The starting design was a 91-residue minibinder that laid a five-stranded sheet across a mostly helical face of its target, a putative PIN family toxin from an Actinomycetes toxin-antitoxin system.

Target: MRRVLVDTNVVVSALIFPGSRPARALWTVIETERLVLTQWILDELRDVVGRKWPDRLSALDLFLGTVGYELLDAGSPGVEVRDVDDQRILDAAISGNVDVIVTGDKDFFALEIDRPLILTARDYLDSVAHQ

Starting binder: RKILSAEVQYFPGPRGKTVVIEKTVEDDDGDRESTMWELFVRKESDDDDAPADVRVRSATLKNGRLTRSEKFLHLKNKAELDAVVDDIVNN

Co-folded model of the target and the binder:
């Protein structure tokens, strides 16, 4: 069972737009993998939802209370990225031996690293589809 | 007691599907209770007559308190799954 980190924008998209590709990817991760989140992602989820879709804060609480996820420890500095928030996610994922990051953020795709595997929601869904 | 909202979403998965239900009710005291259910349906085939194993996870939020439940069902066919979903939505 792979440990899959799903970034903030994928979770927000899934919560707000249930017909979306991010929603399909998230629920596939929850069904077949081990969902991994960081405290930074949890904080950012509450901030984004509270600012843009405050009526959905209860749904966020219910989602986090219903799904099983692993809370990942903060990581140590390593491979550099431009955005400080992306750096926190990458450091935790590398230090924590995460297998996959599912993200739409282009800054992750410019990295020349072998692990974690970095996939868009589309690429993740394609990778687990057998037909 | 009355249902204020109920939403059902179906997500295809590699071994079946996930059904997500979000429901809000108002009890006789006027307190609101919101619950999310996640039904992870595992089937050996897409045949409507095929049996399914279902893991049901839920969380309920009432008066700032969150409670959780998990249970497992073995269902004979799709009609039994539909009945479980309908019972959650309508009761």
């Amino acid at each position: 069972m792979r440990r899959v980190l799903v970034d903030t924008n994928v979770v927000v998209s899934a919560l707000i737009f249930p017909g979306s590709r991010p929603a399909r990817a998230l629920w596939t991760v929850i069904e077949t993998e081990r969902l991994v989140l960081t405290q930074w992602i949890l904080d950012e989820l509450r901030d984004v939802v509270g600012r843009k879709w405050p009526d959905r804060l209860s749904a966020l609480d219910l989602f986090l209370g219903t799904v099983g996820y692993e809370l990942l420890d903060a990581g140590s500095p390593g491979v550099e990225v431009r955005d400080v928030d992306d750096q926190r996610i990458l450091d935790a994922a590398i230090s924590g031996n995460v297998d996959v990051i599912v993200t739409g953020d282009k800054d992750f795709f410019a990295l020349e690293i072998d692990r974690p595997l970095i996939l868009t929601a589309r690429d993740y869904l394609d990778s687990v589809a057998h037909q | 007691r009355k249902i204020l909202s109920a939403e059902v979403q179906y997500f295809p998965g590699p071994r079946g599907k996930t059904v997500v239900i979000e429901k809000t009710v108002e009890d006789d005291d006027g307190d609101r209770e919101s619950t999310m259910w996640e039904l992870f349906v595992r089937k050996e085939s897409d045949d409507d007559d095929a049996p399914a194993d279902v893991r049901v996870r839920s969380a309920t939020l009432k008066n700032g308190r969150l409670t959780r439940s998990e249970k497992f069902l073995h269902l004979k066919n799709k009609a039994e799954l539909d009945a479980v979903v309908d019972d959650i939505v309508n009761n």

Binder F11, V20 and E38 gathered around target W27, while binder M36, A59 and L61 covered the target helix from S58 to T66. Binder E22 formed a salt bridge with target R56. All structures and binding effects here are a prediction model's presumably sensible guesses, and none was measured.

## Design 1: position 18

Changing T to S at position 18 improved predicted binding. On the second strand, threonine had only grazed target W27 and E31, whereas serine hydrogen-bonded to E31, perhaps because its hydroxyl turned more freely without the methyl group. This became the running best.

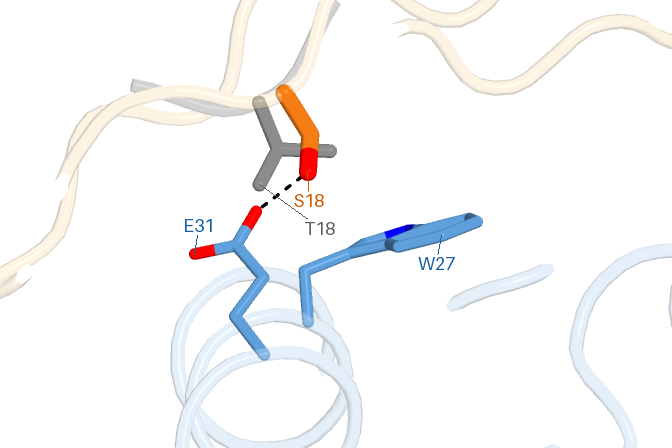
T to S at position 18, with the old side chain gray, the new one orange, and target W27 and E31 blue. In every panel, a dashed line is a polar contact in that particular model; the description keeps to bonds found in a majority of the models.

## Design 2: position 59

With A to L at position 59, predicted binding was much weaker. This fourth-strand alanine had sat against target G65 and T66, with a backbone hydrogen bond to T66. The variant could not be placed reliably, which suggests that so close an approach left no room for leucine.

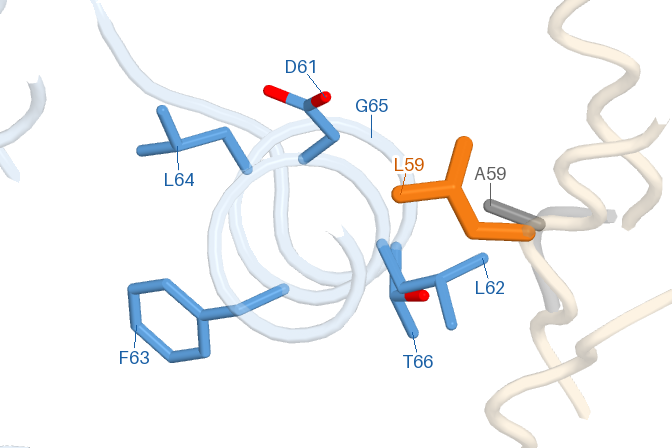
A to L at position 59, laid onto the earlier pose beside target G65 and T66.

## Design 3: position 66

Substituting L to K at position 66 sharply lowered predicted affinity. The fifth-strand leucine had lightly brushed target D61, L62 and G65, and lysine gave no trustworthy complex. Such faint contacts do not explain so large a loss.

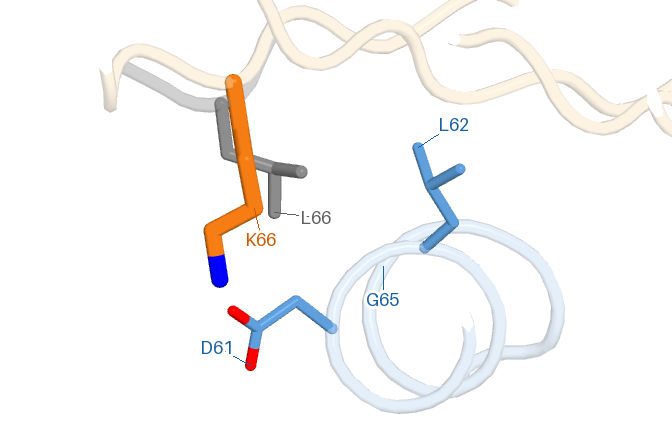
L to K at position 66, near target D61, L62 and G65.

## Design 4: positions 36 and 38

Together, M to Y at position 36 and E to S at position 38 greatly reduced predicted binding. On the third strand, methionine had covered target L62, F63 and T66, and glutamate had rested on target W27. No dependable binding arrangement emerged; crowding by tyrosine or a gap left by serine could have been responsible.

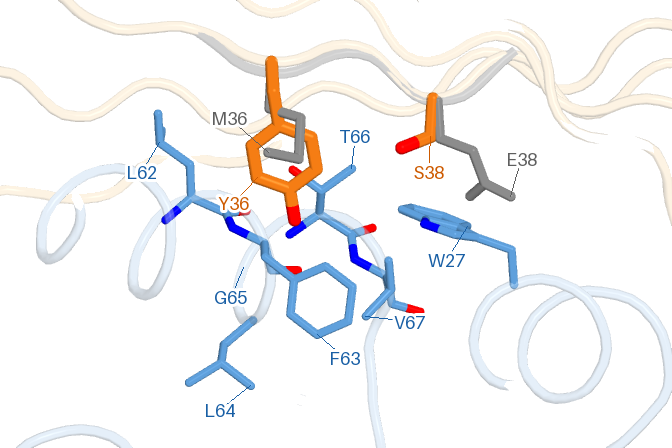
M to Y at position 36 and E to S at position 38, laid onto the earlier pose near target W27, L62, F63 and T66.

## Design 5: positions 14 and 61

P to T at position 14 with L to A at position 61 gave far lower predicted affinity. The loop proline had lain against target T28 and T32, while threonine met target V128 instead. On the fourth strand, alanine gave up most of leucine's packing against target S58 and L62. Either change could have mattered.

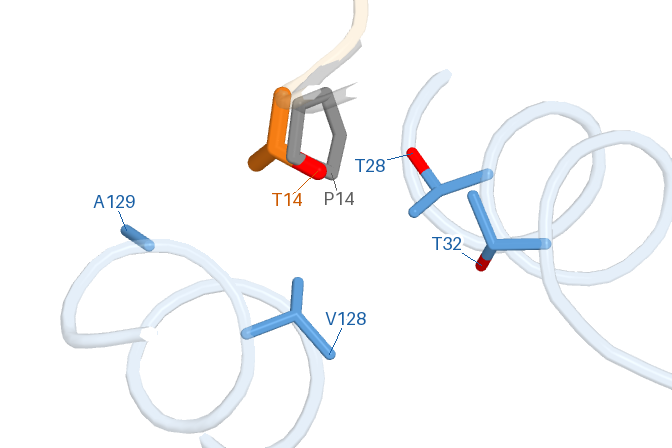
P to T at position 14, with target T28, T32 and V128.

## Design 6: positions 11 and 18

After F to Y at position 11 and S to Y at position 18, predicted affinity decreased steeply. Binder Y11, on the first strand, stayed against target A23 and W27 and added a hydrogen bond to the target P18 backbone. Binder Y18 traded the hydrogen bond to target E31 for bulky contact with W27, T28 and E31, making it the likelier culprit.

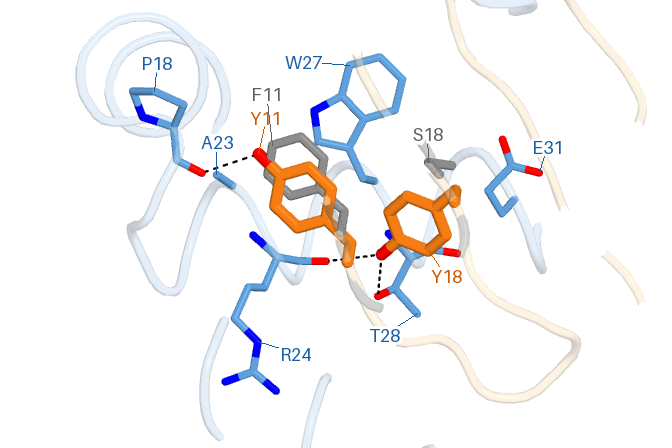
F to Y at position 11 and S to Y at position 18, with target P18, W27 and E31.

## Design 7: positions 17 and 18

Combining K to Q at position 17 with S to N at position 18 made predicted binding far weaker. Neither residue at position 17 held a steady target contact. Asparagine lost serine's hydrogen bond to target E31, again suggesting a preference for serine, although the substitutions were not separated.

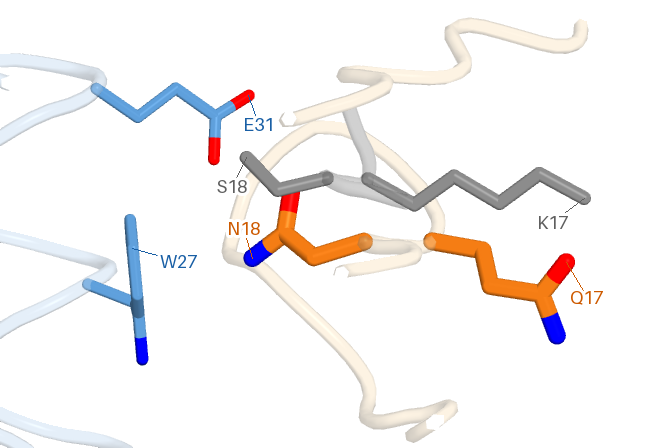
S to N at position 18 and K to Q at position 17, with target W27 and E31.

## Design 8: positions 13 and 38

With G to Q at position 13 and E to V at position 38, predicted affinity increased. Where the loop glycine had no lasting contact, glutamine reached target E31 and hydrogen-bonded to the target W27 backbone. Valine packed against target W27 and T66 and removed a negative charge near E31, plausibly relieving repulsion. Neither could be credited alone, and both entered the running best.

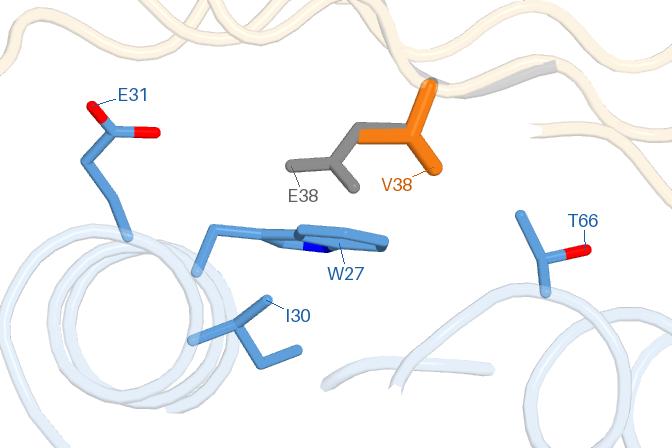
E to V at position 38, among target W27, I30, E31 and T66.

## Design 9: position 20

V to W at position 20 left predicted binding greatly reduced. The second-strand valine had touched target W27, and tryptophan also reached target F63 and V67. However, binder F11 lost target A23 and R24, and binder Q13 lost its hydrogen bond, so the large ring probably displaced its neighbors.

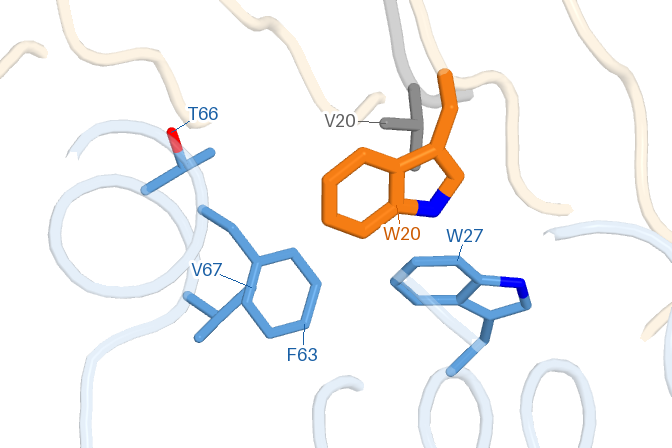
V to W at position 20, with target W27, F63 and V67.

## Design 10: positions 13, 22 and 68

Q to Y at position 13, E to Y at position 22 and R to S at position 68 lowered predicted affinity. The hydrogen bonds from positions 13 and 68 to the target backbone, at W27 and G65 respectively, disappeared. Binder Y22 lay against target A59 and L62, while binder E7 took over the salt bridge to target R56. The loss could not be assigned to one substitution.

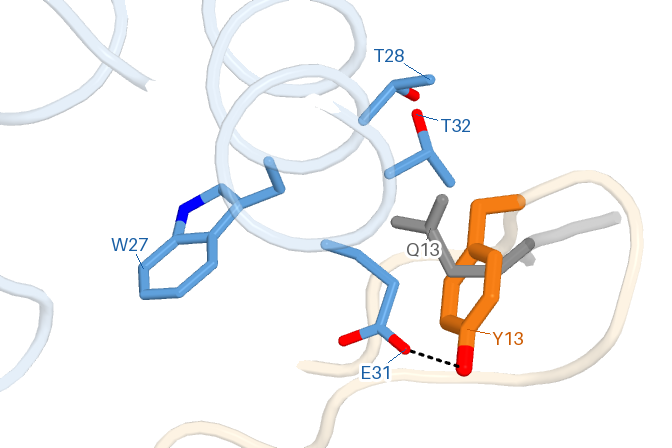
Q to Y at position 13, near target W27, T28 and E31.

## Design 11: position 40

For F to Y at position 40, predicted binding was essentially unchanged. Both rings rested on target I30 from the third strand, and the hydroxyl apparently added little. The running best kept phenylalanine.

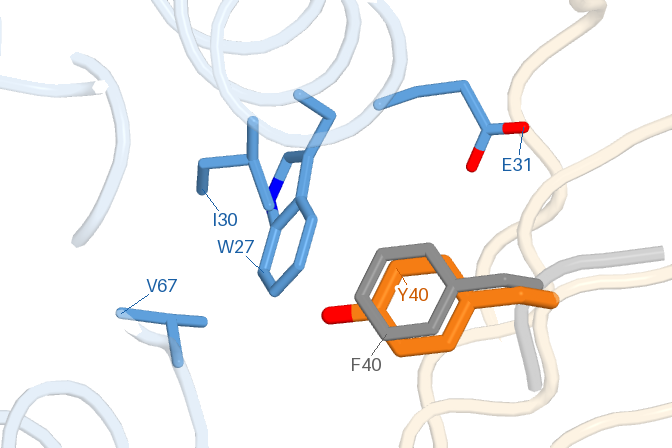
F to Y at position 40, beside target I30 and E31.

## Design 12: positions 9, 57 and 66

Q to I at position 9, R to V at position 57 and L to Y at position 66 produced much weaker predicted binding. Position 9 still touched target P18. Valine lost arginine's hydrogen bond to the target T66 backbone, while tyrosine gained one to target D61. These exchanges do not clearly explain the drop, though design 3 had also fared badly without binder L66.

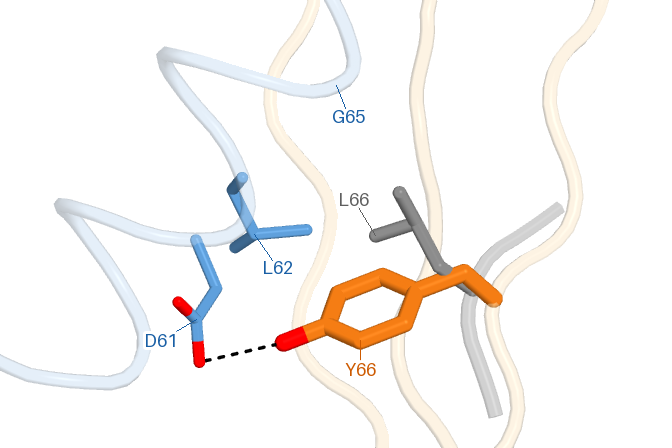
L to Y at position 66, with target D61, L62 and G65.

## Design 13: positions 11, 15 and 40

With F to Y at position 11, R to K at position 15 and F to S at position 40, predicted binding was stronger. Tyrosine kept the ring's packing against target A23, R24 and W27 and hydrogen-bonded to the target P18 backbone. Serine exchanged contact with target I30 for a hydrogen bond to E31, while loop position 15 had no steady contact before or after. Either new bond may have helped, and all three substitutions joined the running best.

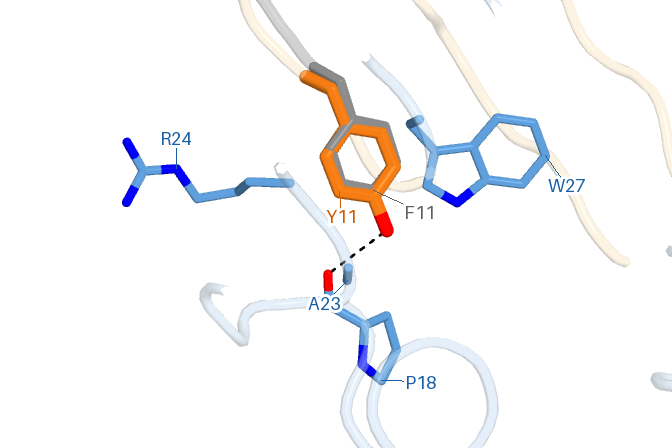
F to Y at position 11, with target P18, A23, R24 and W27.

## Design 14: position 13

Q to L at position 13 left predicted affinity about the same. Leucine kept contact with target E31 but lost glutamine's hydrogen bonds to target W27 and T28, implying that they were dispensable. Glutamine was retained.

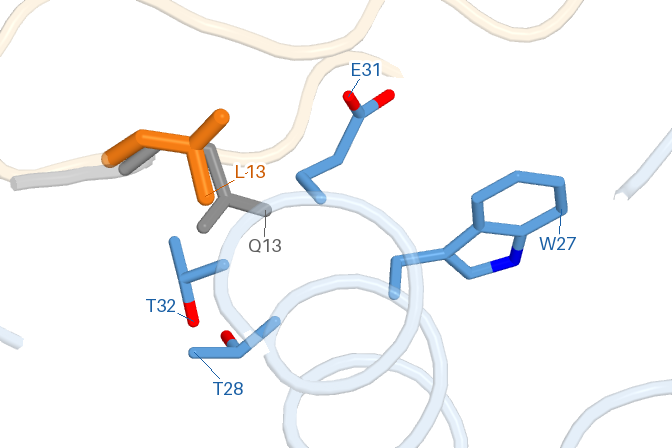
Q to L at position 13, near target W27, T28 and E31.

## Design 15: position 22

E to V at position 22 made little difference to predicted binding. Valine only skimmed target L62, but binder E7 replaced E22 in the salt bridge to target R56, which may have compensated. The running best kept glutamate.

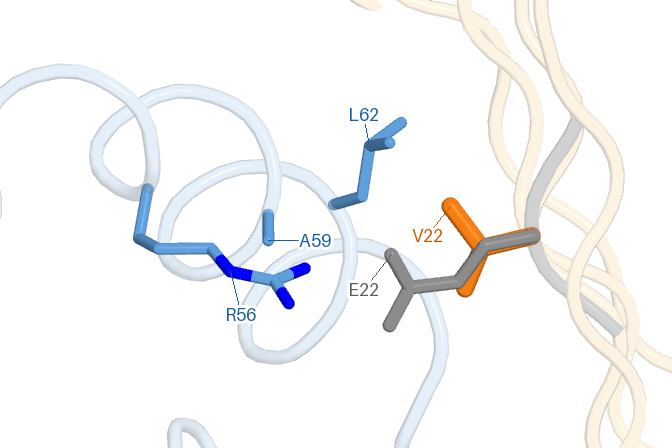
E to V at position 22, with target R56, A59 and L62.

## Design 16: positions 13, 34 and 57

Following Q to D at position 13, S to H at position 34 and R to M at position 57, predicted affinity decreased. Aspartate lost glutamine's contacts, possibly repelled by target E31. Histidine reached target S58 where serine had grazed L62, and position 57 remained marginal. Binder V38 and A59 also lost contact with target T66, so the cause was uncertain.

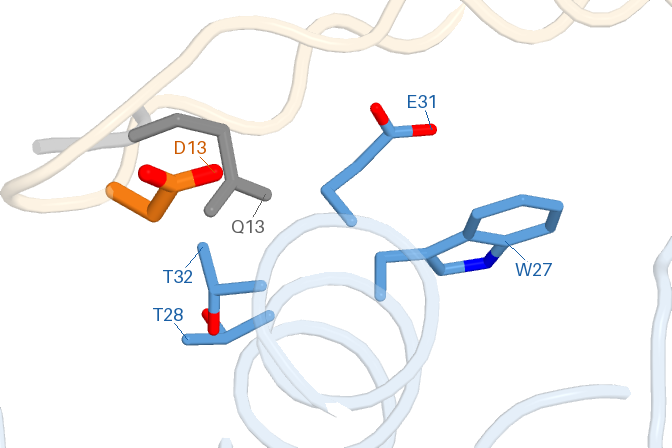
Q to D at position 13, near target W27, T28 and E31.

## What the predictions favored

Design 13 was the best overall, with far stronger predicted binding than the start. It carried the new binder residues Y11, Q13, K15, S18, V38 and S40.

Final binder: RKILSAEVQYYPQPKGKSVVIEKTVEDDDGDRESTMWVLSVRKESDDDDAPADVRVRSATLKNGRLTRSEKFLHLKNKAELDAVVDDIVNN

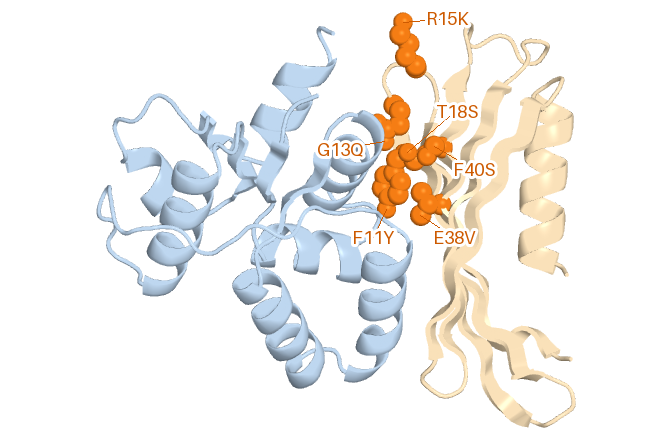
The final complex, with the target pale blue, the binder pale orange and side chains that differ from the start as orange spheres.

Around target W27, the predictions favored an aromatic at binder position 11, with tyrosine also reaching the target backbone, and compact valines at 20 and 38. Near target E31 they favored small neutral hydrogen-bond donors at 18 and 40, though only serine 18 was tested alone. Along the target's S58 to T66 helix, the best design kept hydrophobic binder M36, L61 and L66, a tiny A59, and R68 bonding to the target backbone. Position 13 tolerated glutamine or leucine, and position 22 glutamate or valine.

The predictions argued against extra bulk at 20 and 59 and lysine at 66. Less directly, they also discouraged larger residues at 18 and acidic side chains facing target E31.